The surface that this nanobody covers is formed by a short strand near the target's C terminus, the loops at either end of it, and the neighboring helices. It offers hydrophobic side chains and exposed backbone, bordered by lysine and arginine. The target is a DUF1273 domain-containing protein from an unclassified Pseudoflavonifractor.

Target sequence: MSDFSSVESKVEQLISTLLTHHQHVDFLVGRNGDFDLLVTAAIKRWQSQTHSDACSLIWMLPYPTAELQTHLFDFEAYYDDIEVCQTAAQAHPKQAFQIRNREMVERSNLVVFYVAHSHGGAYQTLCYARKRGKALVNLAFPE

Starting nanobody, a VHH of 113 residues: QVQLQESGGGLVQPGGSLRLSCAASGTTGNPLLMGWYRQAPGKERELVASIFDYNNTDYAESVEGRFTISRDNVKNTLYLQMNSLKPEDTAMYYCRDLISGSWGQGTQVTVSS

Predicted complex (target, then binder):
Amino acid sequence: MSDFSSVESKVEQLISTLLTHHQHVDFLVGRNGDFDLLVTAAIKRWQSQTHSDACSLIWMLPYPTAELQTHLFDFEAYYDDIEVCQTAAQAHPKQAFQIRNREMVERSNLVVFYVAHSHGGAYQTLCYARKRGKALVNLAFPE
Amino acid sequence: QVQLQESGGGLVQPGGSLRLSCAASGTTGNPLLMGWYRQAPGKERELVASIFDYNNTDYAESVEGRFTISRDNVKNTLYLQMNSLKPEDTAMYYCRDLISGSWGQGTQVTVSS
Repeated sequence: MSDFSSVESKVEQLISTLLTHHQHVDFLVGRNGDFDLLVTAAIKRWQSQTHSDACSLIWMLPYPTAELQTHLFDFEAYYDDIEVCQTAAQAHPKQAFQIRNREMVERSNLVVFYVAHSHGGAYQTLCYARKRGKALVNLAFPE
Repeated sequence: QVQLQESGGGLVQPGGSLRLSCAASGTTGNPLLMGWYRQAPGKERELVASIFDYNNTDYAESVEGRFTISRDNVKNTLYLQMNSLKPEDTAMYYCRDLISGSWGQGTQVTVSS
């Protein structure tokens, strides 16, 4: 992600605007790339600076992992909730992340993407969200 | 509460162009994230374009290269420039504030010979 500072500012603006317009916001996030971590860190900074519980930071996994079990105390201190997508956890491992991603889309009122390329798992999820008519924003410039 | 009013729809021949406008009122700031939806008879509403601020855009594959979403932050107005119109583009077009979820009333676009 070559425009980290610009993307970070846009994410911060979006978080602030959402929380101005809504009494409570659930943020469903993954831990599968730089954008996920950038967004998660921005939400945590908002929570820390405002001392507010107007939002919940929810990490959604496709299945339980050894990393989760090993660091459970630290993750539970960091996230407001940790959920395993049961449908993904019961599916073939090759499909689990796609199923988790589609579940996140279905549960969301607004989906935020950083997708610069017309291929890959993130692009497939963006296409799914478009087909489902979900409100969405792509913070990358297409190539 | 934001209020959204679309205009600019009408009857146009295939290959023609239309420019839709969506005036936003009832807020002191520019809506950050806006979109255009359309709904053809017997179909669900679909998102055809979205814009974050003034430059992060996304388009449905069916309209990419033909439609352009833009905005004027001074006038607090969202636009959809629709070129190379096809009969398949016939629909009621709605603007939406994607942050608040508020919808406009819609404007009809009919592409017919």

Both chains are numbered sequentially, without an antibody numbering scheme. Every structure here is a prediction, and every effect on binding is computed from the modelled interface rather than measured.

At the start, the binder's CDR1 lays L32 against the target's N-terminal helix and L33 against target L110 and V137. In CDR2, F52 sits between that helix and the strand, S50 and N56 hydrogen bond to target backbone, and D58 pairs with target R130. In CDR3, I99 rests on target T17, L18 and H21. Each mutant is compared with the parent sequence, meaning the best design so far, and all mutations are in the binder.

The mutation L33V in CDR1 gives higher predicted affinity. Leucine touches target L110 and V137, whereas valine keeps only V137, and binder L47 gains a contact with target G133. The shorter side chain is still hydrophobic and may let the binder settle more comfortably against the strand. This mutant becomes the parent sequence.

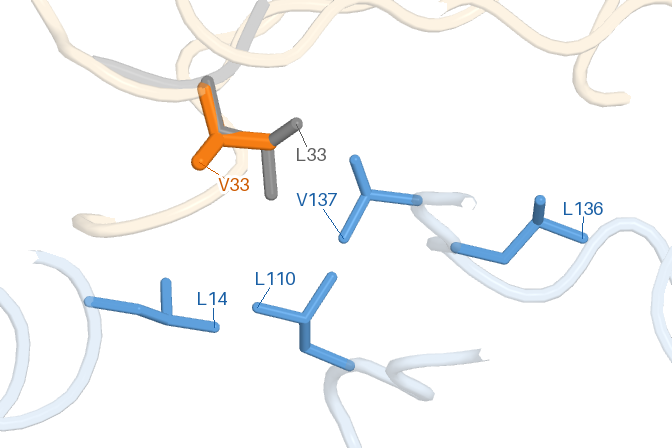
L33V is shown near target L14, L110, L136 and V137, with the old side chain gray, the new one orange and target residues blue. Here and below, any dashes link polar atoms that lie close in one sampled model; the text goes by what most predictions agree on, which may be fewer bonds.

Combining F52W in CDR2 with L98Q in CDR3 makes a much poorer predicted binder. Tryptophan meets the same target residues as phenylalanine (K10, L14, V137 and L139), and glutamine stays on target A135. Binder E61 gains a hydrogen bond to target Y123, while binder L47 leaves target G133. These contacts do not explain so large a loss, although the bigger ring may crowd its site. Neither mutation is kept.

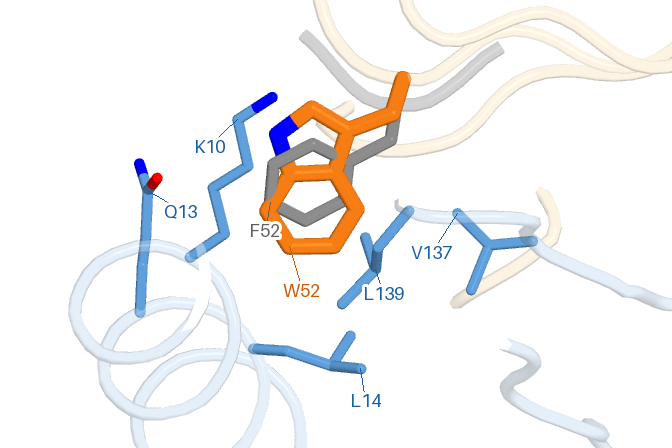
F52W is shown among target K10, Q13, L14, V137 and L139.

The pair N30P and S100T is computed to be favorable. Position 30 in CDR1 has no persistent contact as either residue. In CDR3, serine only grazes target H21 and H22, whereas threonine rests against H21. The added methyl group may improve the fit, and proline may stiffen CDR1, but their contributions cannot be separated. Both enter the parent sequence.

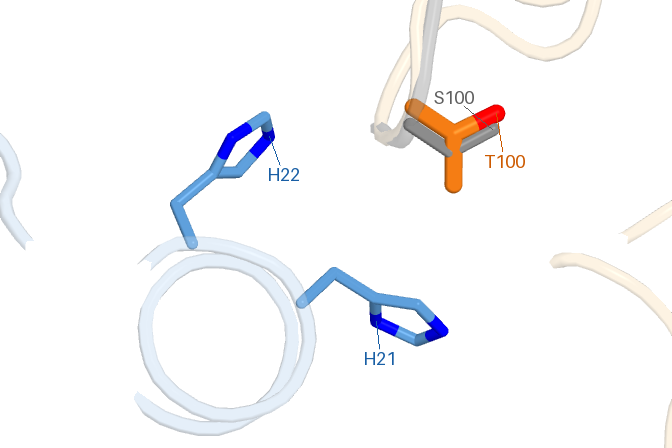
S100T is shown beside target H21 and H22.

With G101L in CDR3, predicted affinity is essentially unchanged. Glycine makes no lasting contact, while leucine reaches target N109. In the binder framework, Y37 replaces L47 against target G133, and E44 forms a salt bridge with target R132. New contacts evidently need not bring a net gain, and glycine stays.

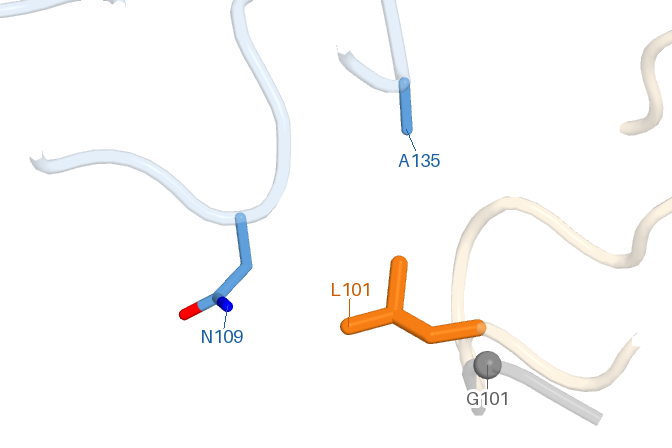
G101L is shown with target N109 and A135.

The CDR2 mutations S50G and D58E together are computed to be strongly unfavorable. In the parent sequence, S50 hydrogen bonds to the backbone of target L136, and D58 lies against that residue while pairing with target R130. The mutant cannot be placed reliably on the target, so its contacts are unknown. Losing the hydroxyl, lengthening the acidic side chain, or both could be responsible. The pair is discarded.

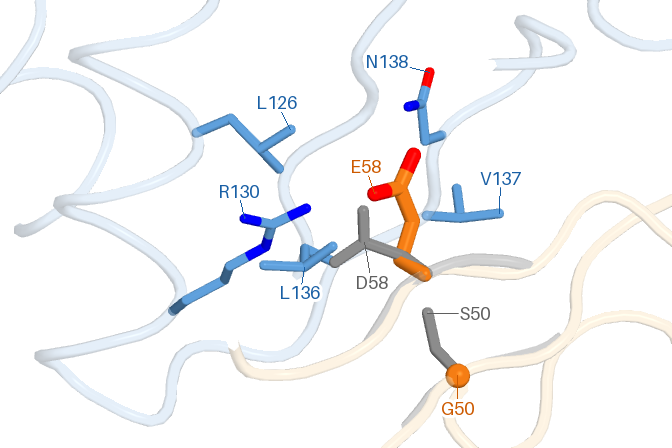
S50G and D58E are laid onto the parent's pose near target R130, L136 and V137.

Predicted affinity is much lower with N55W in CDR2. Asparagine lies against target F141, but tryptophan contacts target Q13 and L139, and the binder shifts. Binder L32 leaves target Q13, L14 and T17 for H21, while binder Y37 touches target G133 and hydrogen bonds to its backbone. The bulky ring seems to be accommodated at the expense of the original helix packing, and it is not retained.

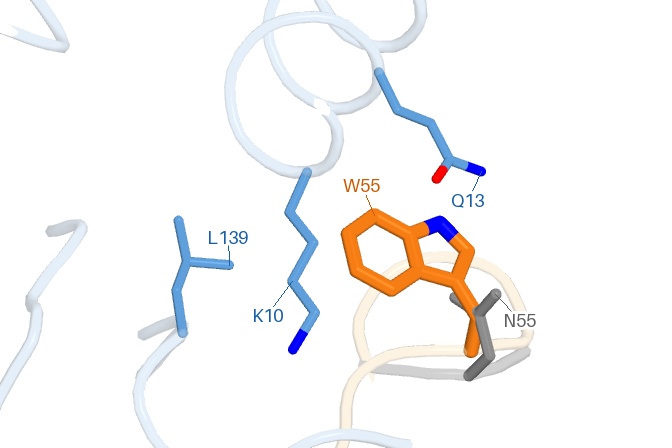
N55W is shown near target K10, Q13 and L139, with the old binder laid onto the new pose.

The mutant carrying F52I and Y59R in CDR2 is a poorer predicted binder. Isoleucine keeps target L14, V137 and L139 but no longer reaches K10, and binder L47 loses target G133. Position 59 bonds to target R130 through its backbone, which arginine preserves. The smaller side chain at 52 is the likelier cause, though this pair alone cannot establish that. The parent sequence stands.

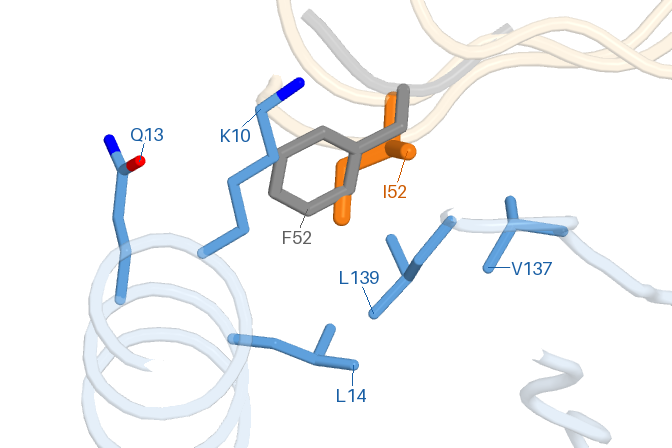
F52I is shown among target K10, Q13, L14, V137 and L139.

Introducing T57M in CDR2 with I99T in CDR3 lowers predicted affinity. Either residue at 57 only brushes target N138. Threonine at 99 keeps target T17 and L18 and the backbone hydrogen bond to target H22, but loses H21, and binder N56 comes off target F141. A smaller, more polar residue probably covers the helix less well, although T57M may contribute. Both are dropped.

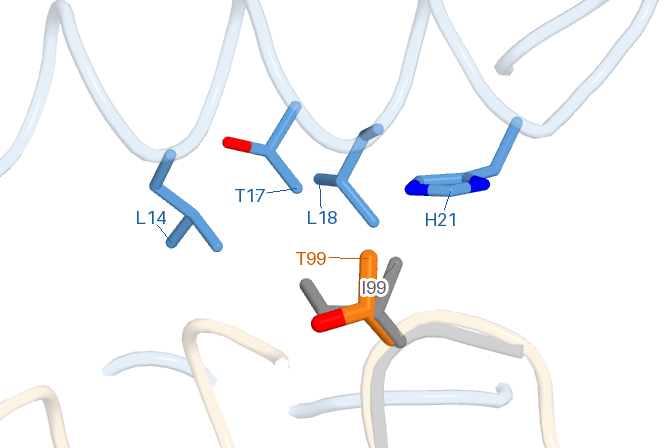
I99T is shown against target L14, T17, L18 and H21.

When F52W is paired with N56D in CDR2, the result is a far poorer predicted binder. Tryptophan again keeps the neighbors of phenylalanine, and binder L47 again leaves target G133. N56 hydrogen bonds to target K10 and the backbone of L139, and lies against L139 and F141. Aspartate is left with only a salt bridge to K10. Its side chain cannot donate a hydrogen bond as the amide can, which may matter, but F52W has now appeared in two large losses and could also be responsible. Neither is carried forward.

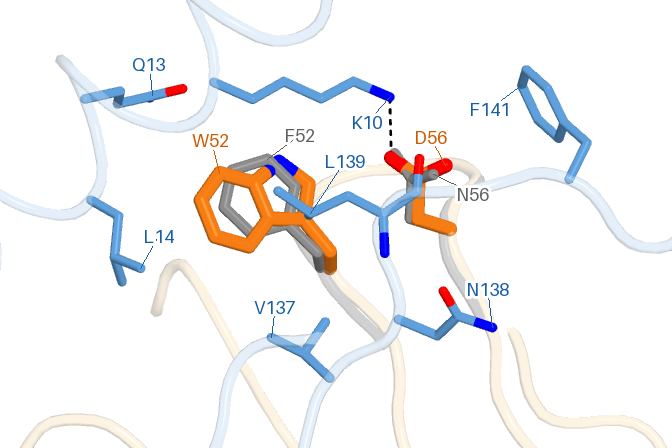
F52W and N56D are shown with target K10, L14, V137, L139 and F141.

Together, G29E in CDR1 and L98D in CDR3 make a better predicted binder. Position 29 has no stable contact before or after, and aspartate touches target A135 as leucine does. The gains appear in the binder framework: Y37 takes over target G133 from L47, E44 pairs with target R132, and L47 forms a backbone-to-backbone hydrogen bond with target R130. Binder N55 loosens from target F141. Added negative charge may suit this basic region, although neither new residue forms a salt bridge itself. Both mutations join the parent sequence.

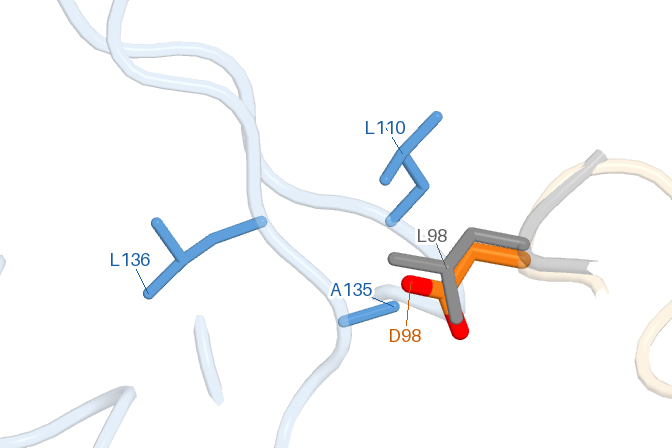
L98D is shown near target L110, A135 and L136.

The CDR2 pair D58G and Y59W is computed to be unfavorable. Glycine gives up the salt bridge to target R130 and the contact with L136, and merely grazes F141. Tryptophan lies against target L126, L136 and F141, but position 59 loses its backbone bond to R130. Binder N56 also loses its hydrogen bonds to target K10 and L139. The new hydrophobic contacts apparently do not repay the lost polar ones, and the mutant is set aside.

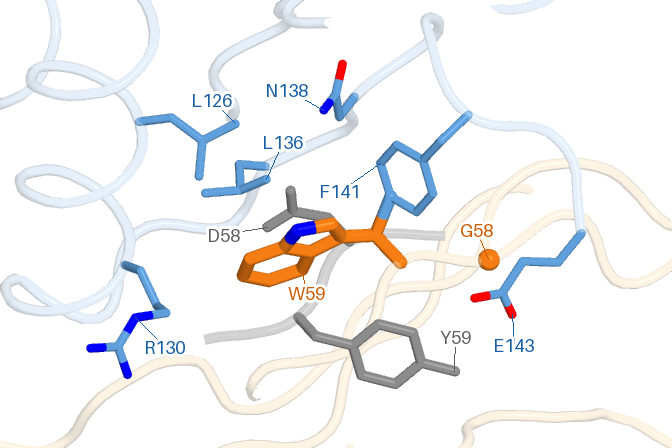
D58G and Y59W are shown near target L126, R130, L136 and F141, with the old binder laid onto the new pose.

For N55Q with D58Y, both in CDR2, predicted affinity is lower. Glutamine makes fuller contact with target F141, and tyrosine lies against target L126, R130 and L136 without the salt bridge. Binder E46 pairs with target R130 instead, while binder Y59 and E61 lose their hydrogen bonds to target R130 and Y123, respectively. This again suggests that aspartate suits position 58, though its effect is not isolated. The parent sequence is retained.

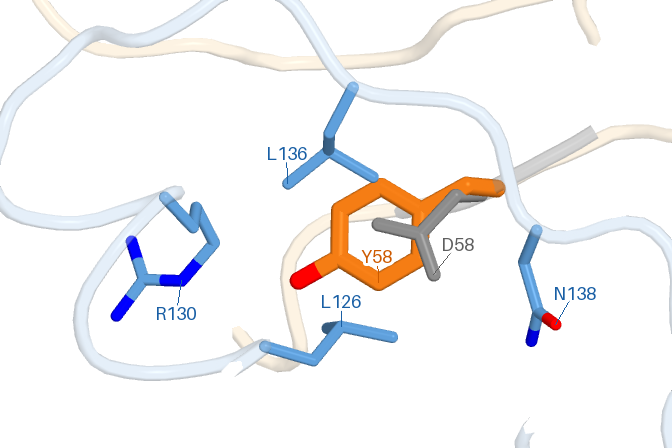
D58Y is shown with target L126, R130, L136 and N138.

The mutant with L32Y in CDR1 and R96H in CDR3 is a poorer predicted binder. Tyrosine keeps target Q13 and T17 but loses the hydrophobic L14. Histidine loses the faint contacts of arginine with target N109 and A135. Binder N55 and N56 gain packing on target F141 and K10, respectively, without making up the difference. Leucine may fit the helix better than a ring does, but either mutation could carry the cost, and neither is kept.

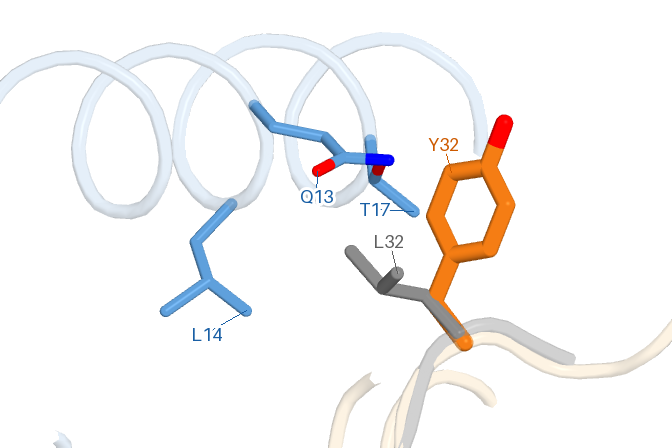
L32Y is shown against target Q13, L14 and T17.

On its own, Y59R leaves predicted affinity about the same. The backbone hydrogen bond to target R130 persists, as it needs no particular side chain, and binder N56 gains packing on target K10. This points to F52I as the cause of the earlier loss, although the parent sequence has since changed. Tyrosine stays.

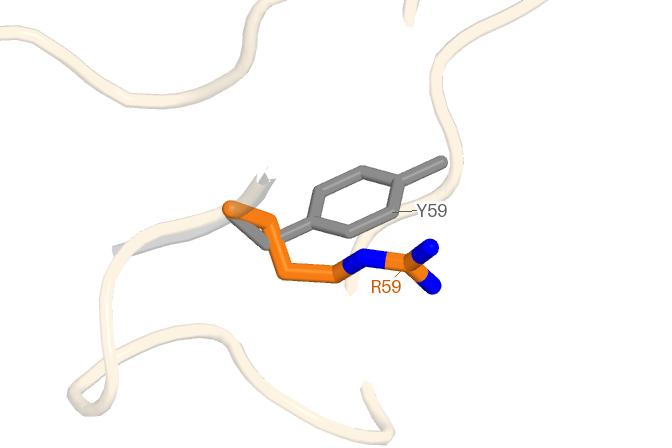
Y59R is shown with no target residue close enough to be drawn.

The mutation N55I is computed to be roughly neutral. Asparagine now only skims target F141, while isoleucine rests against it. Closer contact with this loop residue seems to be worth little, and the mutation is not adopted.

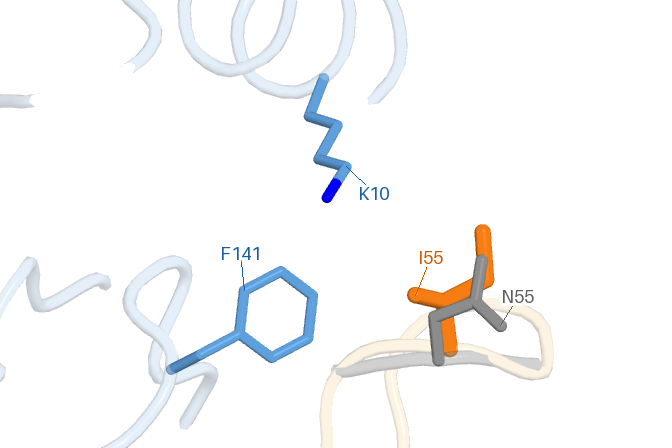
N55I is shown near target K10 and F141.

Pairing L32E in CDR1 with N55Y in CDR2 gives much lower predicted affinity. In the parent sequence, L32 covers target Q13, L14 and T17, and N55 lies at the edge of target F141. No dependable pose emerges for the mutant. A charge beside target L14 could be costly, and tyrosine could disturb the pose as tryptophan does at 55, but both explanations are conjecture. The mutations are rejected.

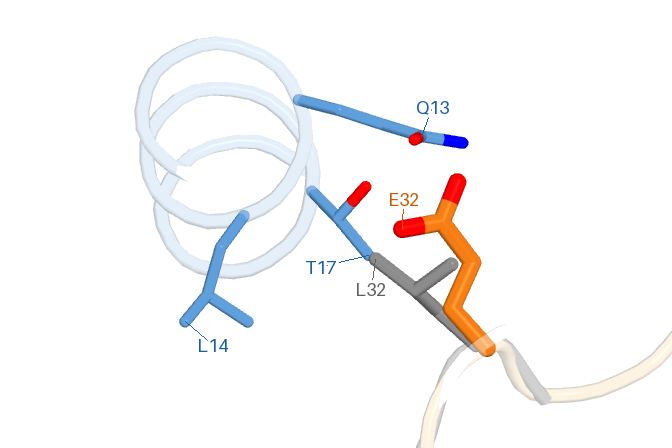
L32E is laid onto the parent's pose beside target Q13, L14 and T17.

The best design overall carries G29E, N30P, L33V, L98D and S100T. It is a far better predicted binder than the starting nanobody, and its interface is modelled with confidence.

Final sequence: QVQLQESGGGLVQPGGSLRLSCAASGTTEPPLVMGWYRQAPGKERELVASIFDYNNTDYAESVEGRFTISRDNVKNTLYLQMNSLKPEDTAMYYCRDDITGSWGQGTQVTVSS

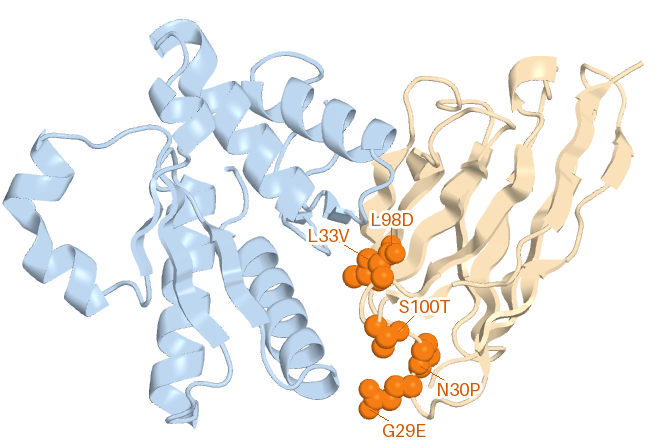
The final complex is shown with the target pale blue, the binder pale orange and the side chains that differ from the start as orange spheres.

The predictions favor a binder that covers the target's N-terminal helix and adjacent strand with closely fitted hydrophobic side chains: leucine at binder position 32, the smaller valine at 33, phenylalanine at 52 and isoleucine at 99. They also favor short polar residues in CDR2, with S50 and N56 bonding to target backbone and D58 pairing with target R130. Binder E44 and E46 extend this charge pairing to target R132 and K131. Proline at 30 with threonine at 100, and acidic residues at 29 and 98, are favored as pairs, while isoleucine at 55, arginine at 59 and leucine at 101 make little difference.

Much of the evidence comes from double mutants, so most warnings about single positions are inferences. With that limit, the predictions argue against a large aromatic residue at 55, tryptophan or isoleucine at 52, a charge or ring at 32, a small polar residue at 99, and giving up the polar contacts of S50, N56 and D58, even in exchange for more packing.